# A nanobody against VapD

Our target is the bacterial endoribonuclease VapD.

Target sequence: MYAIAFLVVKDTQDYHPKGVQQAYTDIGAVLAKFGFVRTQGSLYINMNEDMANLFQAMNALKQLAWISQSVRDIRAFRIEQWSDFTDFIRN

Starting nanobody, numbered sequentially: QVQLQESGGGLVQAGGSLRLSCVASGRTISDDQLVWFRQAPGKERKFVAAIYQEKTLYAESVKGRFTISRDNAKNTVHLQMNSLKPEDTAVYYCHSYDPKTGEEYWGKGTQVTVSS

Modelled complex:
């Protein structure tokens, strides 16, 4: 499966009309149109390994006027599985 | 026109089981990415489970308790929910994504309520 992970920077409110939370929501809405579903945090998964679709999703993100100044470290991975250790670490 | 219709929700005591079904009409969903989401009151919609071809994926909070499956002959995706907890109370939504066309479809949801 393909995974996309990204980080929205703290000063995003200087570039996005509605701040950091809306930036995450808007990115998620773009990625959803390409079959990427949010599984936790800013991690998005598409179970279909379609490289052309992945590039089209990245091109759609590039069209967001604020993206280059609000997103740090957007990366894509080919993964077999993942695990959430949040509850394990916090408890 | 394409429709997804969820069923099988209801009221159940903690520790109980429910089986949700999502029946598609207007297209064959056997080659789609199929996802169950849930939304509790006042919270954002959250991922529960997905199936694509022979691969399944689960949210950590439901692993070992929930099972997603597909019945291609009935054009249906199921969510078997065992060992239910009050935290599982939500509206459950069926979602399909066609990787050939990029089209996505949503069901209207089915309510699951787990009493303590």
């Amino acid at each position: 499966m393909y995974a996309i992970a990204f980080l929205v920077v703290k000063d995003t409110q200087d570039y996005h009309p509605k701040g950091v939370q809306q930036a995450y929501t808007d990115i998620g809405a773009v990625l959803a149109k390409f079959g990427f579903v949010r599984t936790q945090g800013s991690l998005y998964i598409n179970m279909n390994e379609d490289m052309a679709n992945l590039f089209q999703a990245m091109n759609a993100l590039k069209q967001l006027a604020w993206i280059s100044q609000s997103v740090r470290d957007i990366r894509a991975f080919r993964i077999e599985q993942w695990s959430d250790f949040t509850d394990f670490i916090r408890n | 026109q394409v429709q997804l219709q969820e069923s099988g929700g209801g009221l159940v005591q903690a520790g109980g089981s429910l089986r949700l079904s999502c029946v598609a009409s207007g297209r064959t969903i056997s080659d789609d990415q199929l996802v169950w989401f849930r939304q509790a009151p006042g919270k954002e919609r959250k991922f529960v489970a997905a199936i694509y071809q022979e691969k399944t994926l689960y949210a950590e909070s439901v692993k070992g308790r929930f099972t997603i499956s597909r019945d291609n002959a009935k054009n249906t995706v199921h969510l078997q929910m065992n060992s239910l907890k009050p935290e599982d109370t939500a509206v459950y939504y069926c979602h399909s994504y066609d990787p050939k066309t990029g089209e996505e479809y949503w069901g209207k949801g089915t309510q699951v309520t787990v009493s303590s």

All the structures and binding effects we discuss come from computation, not measurement.

## CDR3 and its CDR2 neighbour

We begin with E104Q, a variant predicted to bind more avidly than the starting design. In CDR3, Glu104 only grazes the target's Ala32, whereas Gln104 hydrogen-bonds to the backbone of Ala32 and Lys33. An amide can donate hydrogen bonds to backbone carbonyls and a carboxylate cannot, which probably explains the gain. This becomes the current lead.

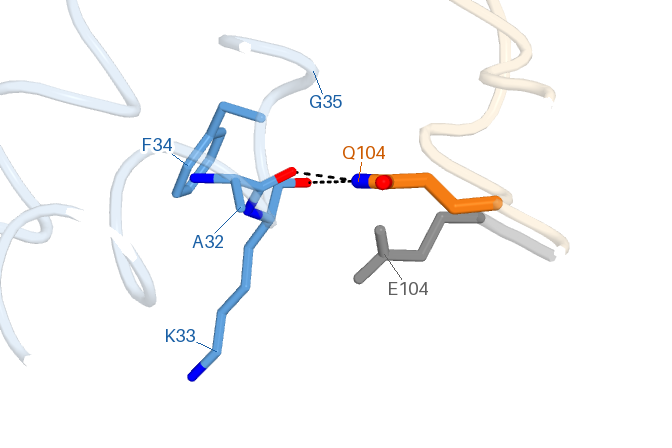
E104Q beside target residues Ala32 to Gly35, with the old side chain gray, the new one orange and the target's residues blue. The close-ups each come from a single predicted structure, whose polar contacts are dashed; the text goes by what most predictions agree on, which may be fewer bonds.

Our next step pairs Y52F with G102R, and this variant is predicted to bind better than the current lead. In CDR2, Phe52 still rests against the target's Met47 and Asn48, but loses tyrosine's hydrogen bond to Asn48. In CDR3, Gly102 hardly reaches the target's Lys33, while the long Arg102 lies against Phe34 and hydrogen-bonds to Asn53 and Gln56. The binder's Tyr97 also gains contacts, and its Pro99 loses one. The arginine is a tempting explanation, but we cannot separate the two swaps. We keep both.

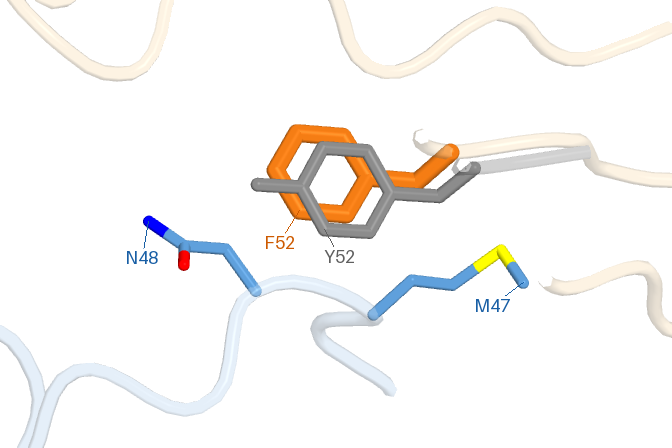
Y52F beside the target's Met47 and Asn48.

Now Y97W, which seems inconsequential for predicted binding. Tyr97, in CDR3, lies along the target's Lys33, Phe34 and Gly35 and hydrogen-bonds to the backbone of each. Tryptophan keeps only the bond to Lys33, but covers Phe34, Gly35 and Asn53, and a few contacts appear elsewhere. The gains may offset the losses. Tyrosine stays.

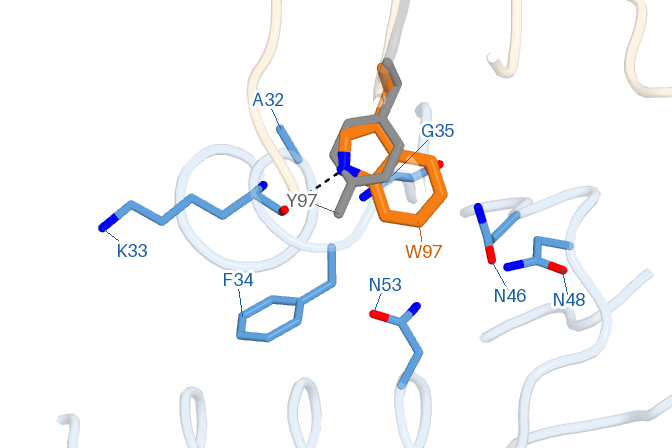
Y97W with the target's Ala32 to Gly35, Asn46, Asn48 and Asn53.

## CDR2 around the target's Met47

The K55N variant is expected to bind less avidly than the current lead. Lys55 forms a salt bridge with the target's Glu49; the shorter, neutral asparagine merely brushes Met47. The binder's Tyr97 also lets go of the target's Lys33. Losing the charge pair is the plausible cost, so we keep lysine.

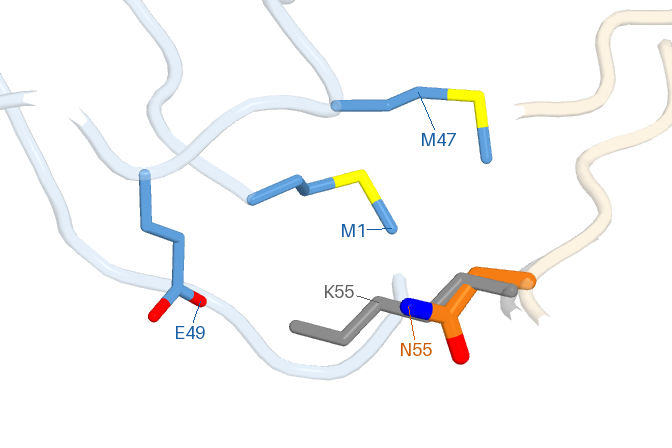
K55N with the target's Met1, Met47 and Glu49.

Next to the current lead, T56V is expected to bind equally well. Threonine and valine are similar in shape, and either one scarcely meets the target's Met47, so the hydroxyl apparently matters little. Elsewhere one contact comes and another goes. We leave this swap behind.

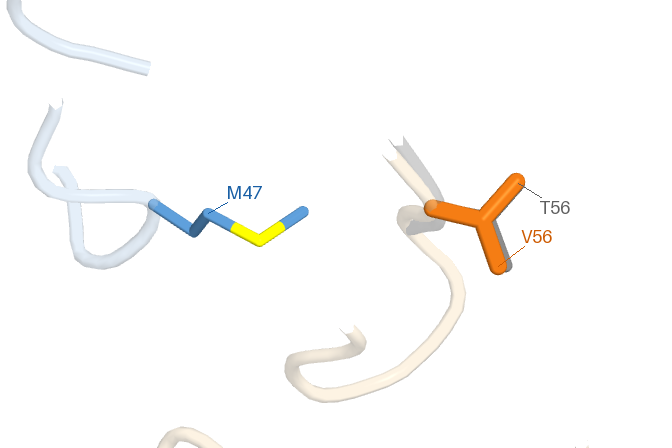
T56V near the target's Met47.

I51K seems to make no difference to modelled binding. Trading a hydrophobic side chain for a charged one is drastic chemistry, but both sit at the very edge of the target's Met47, which may be why it goes unnoticed. Isoleucine stays.

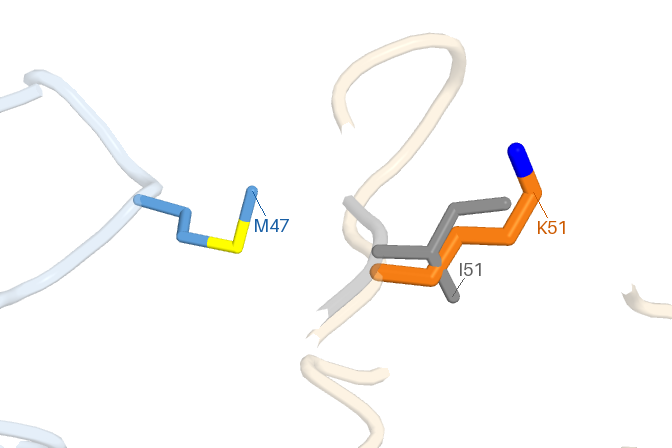
I51K near the target's Met47.

The L57A variant is predicted to bind more avidly than the current lead. Leu57 sits against the target's Met1, Ile45, Met47 and Trp82, and alanine retains all but Ile45. Now look at the neighbours: the binder's framework Phe47 gains contact with the target's Ile45 and Trp82, and its Ala50 meets Met47. A smaller side chain appears to let the two surfaces settle together. We carry L57A forward.

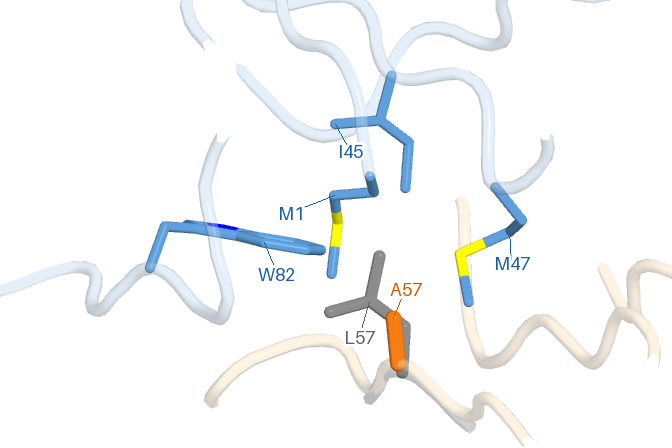
L57A among the target's Met1, Ile45, Met47 and Trp82.

With F52L, binding is expected to match the current lead. Leucine leans on the target's Met47 and Asn48 just as phenylalanine does, suggesting that this spot needs no aromatic ring. With nothing gained, Phe52 stays.

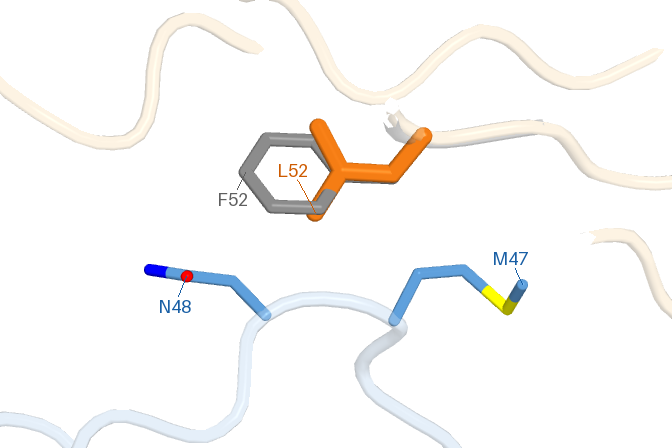
F52L beside the target's Met47 and Asn48.

## The aromatic side chains of CDR2 and CDR3

Together, F52N and Y97Q appear unfavorable to predicted binding. Asn52 still touches the target's Met47 and hydrogen-bonds to its backbone and to Asn48. Gln97 preserves tyrosine's bonds to the backbone of the target's Lys33 and Gly35, but loses the ring's packing along Lys33 to Gly35. The binder's Lys55 also ends up near the target's Arg78, a like charge. This step alone cannot apportion the loss, and we keep neither swap.

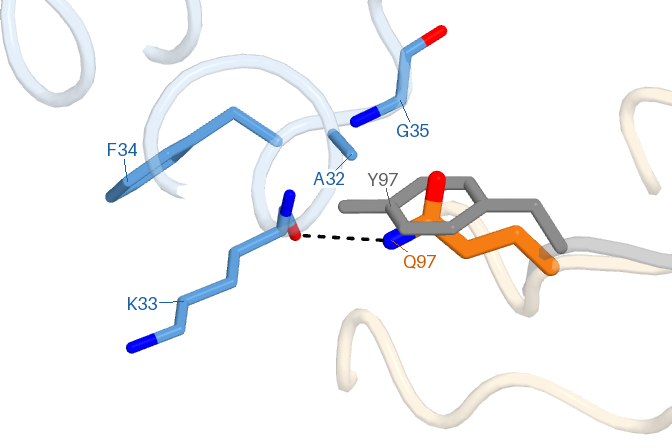
Y97Q, one of the paired swaps, beside the target's Ala32 to Gly35.

The Y58M variant is predicted to bind about as well as the current lead. At this CDR2 position, both side chains make only glancing contact with the target's Trp82, so there is presumably little to win or lose. We keep tyrosine.

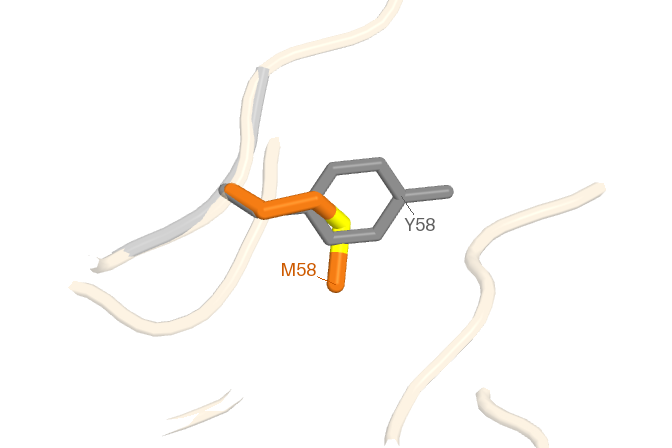
Y58M, with no target residue close enough to be drawn.

Now take Y97Q alone: it is predicted to bind worse than the current lead. Again the hydrogen bonds to the target's Lys33 and Gly35 survive while the packing disappears. Since tryptophan holds its own here, we can infer that a broad ring lying on this stretch is what counts. This swap could also account for the paired result, leaving the effect of F52N unresolved. Tyr97 stays.

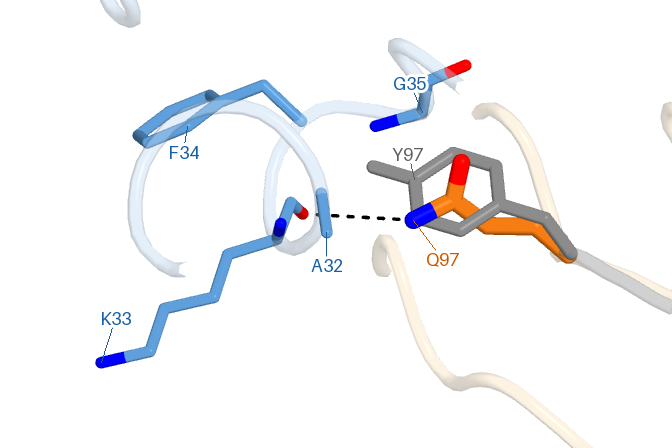
Y97Q on its own, beside the target's Ala32 to Gly35.

## From the target's Trp82 to its Glu49

A57Y looks unfavorable to predicted binding. Tyrosine keeps alanine's partners, reaches the target's Ile45 and hydrogen-bonds to Trp82. But the binder's Phe47 and Lys63 both lose their hold on Trp82, and Gln104 loses its bond to the target's Ala32. The ring seems to gain its own contacts at the expense of the wider fit, so alanine stays.

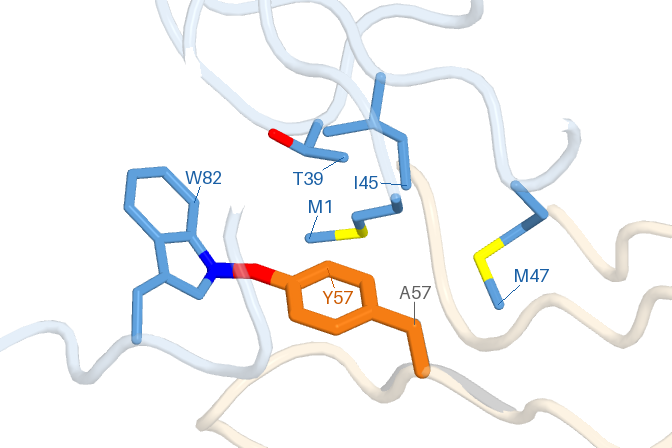
A57Y among the target's Met1, Thr39, Ile45, Met47 and Trp82.

The K55R variant is computed to bind about as avidly as the current lead. Arginine preserves the salt bridge to the target's Glu49, lies against that residue and adds a hydrogen bond to the Met47 backbone. Those extras bring no evident benefit. Set beside asparagine, this suggests that a long, positive side chain is the main requirement. We stay with lysine.

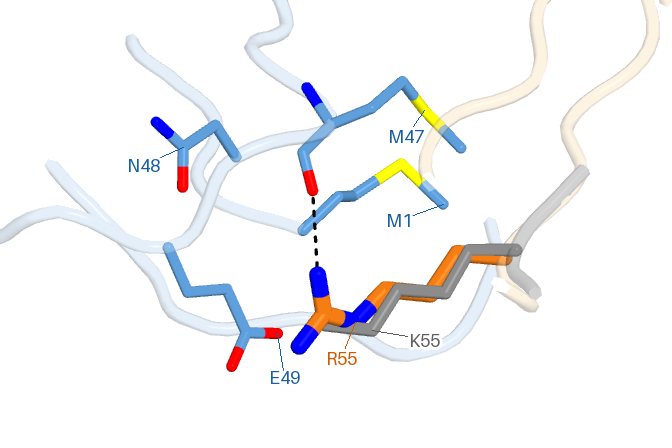
K55R with the target's Met1, Met47, Asn48 and Glu49.

Against the current lead, A57M is expected to bind worse. Methionine adds the target's Ile45 and Gln81 to alanine's partners, so the contacts alone don't explain the loss. Yet leucine, tyrosine and methionine all trail alanine here, which points to limited room. We retain Ala57.

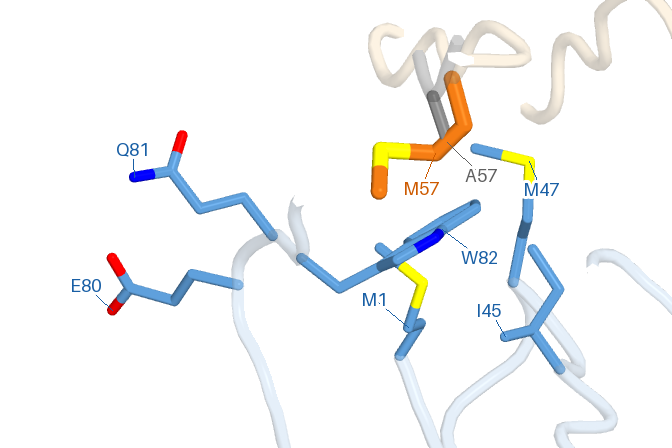
A57M with the target's Met1, Ile45, Met47 and Glu80 to Trp82.

## CDR2, CDR3 and CDR1 across the site

Combining K55I with Y97L seems highly unfavorable to predicted binding. The variant has no reliable modelled pose, so we cannot describe its contacts. We do know what is removed: the charge that pairs with the target's Glu49, and the ring that covers its Lys33 to Gly35. Losing both may be too much, though neither swap is tested alone. We discard the pair.

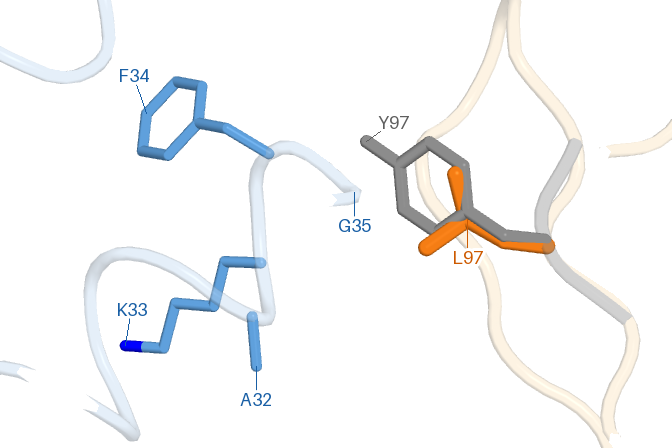
Y97L, with the variant laid onto the earlier design's pose, beside the target's Ala32 to Gly35.

The Q33T variant is predicted to bind less avidly than the current lead. In CDR1, Gln33 touches the target's Met47 and hydrogen-bonds to the backbone of both Gly35 and Met47. Threonine keeps the touch but loses both bonds, probably because it is too short to span them. Glutamine stays.

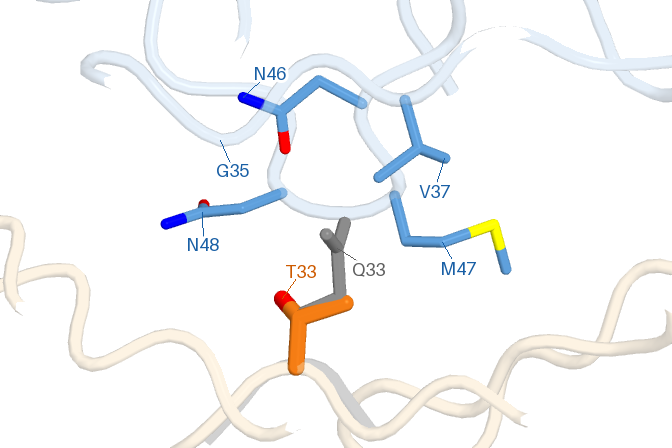
Q33T with the target's Gly35, Val37, Asn46, Met47 and Asn48.

## What VapD asks of a binder

Our best design carries E104Q, Y52F, G102R and L57A. It has a confidently modelled interface and is predicted to bind far better than the starting nanobody.

Its sequence: QVQLQESGGGLVQAGGSLRLSCVASGRTISDDQLVWFRQAPGKERKFVAAIFQEKTAYAESVKGRFTISRDNAKNTVHLQMNSLKPEDTAVYYCHSYDPKTREQYWGKGTQVTVSS

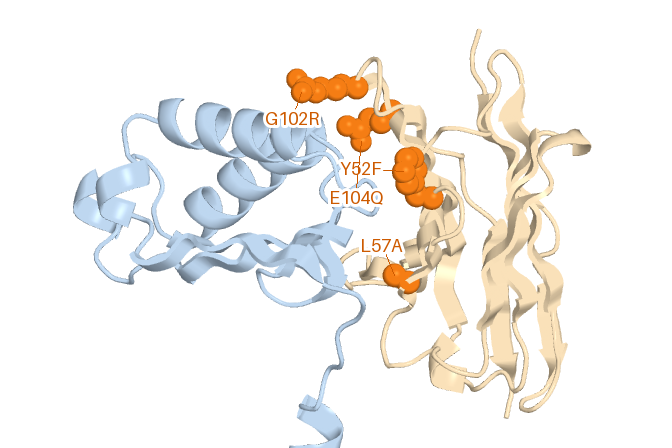
The whole final complex, with the target pale blue, the binder pale orange and the side chains that differ from the start as orange spheres.

So what do the predictions favor? Along the target's Ala32 to Gly35, they favor an aromatic ring at binder position 97 and hydrogen bonds to the backbone from glutamines at 33 and 104. Arg102 reaches the target's Asn53 and Gln56, although its benefit is seen only together with Y52F.

In CDR2, they favor lysine or arginine at 55, facing the target's Glu49, and accept phenylalanine or leucine at 52, against Met47 and Asn48. Position 57 does best as a small alanine, apparently making room for the binder's Phe47 to reach the target's Ile45 and Trp82. Positions 51, 56 and 58 tolerate the swaps we see. The framework's other contacts, including Phe37 on the target's Val37 and Glu44 paired with its Arg38, remain untested.

By these predictions, we should avoid bulk at binder position 57, a shorter side chain at 33, and giving up the charge at 55 or the ring at 97, especially both together.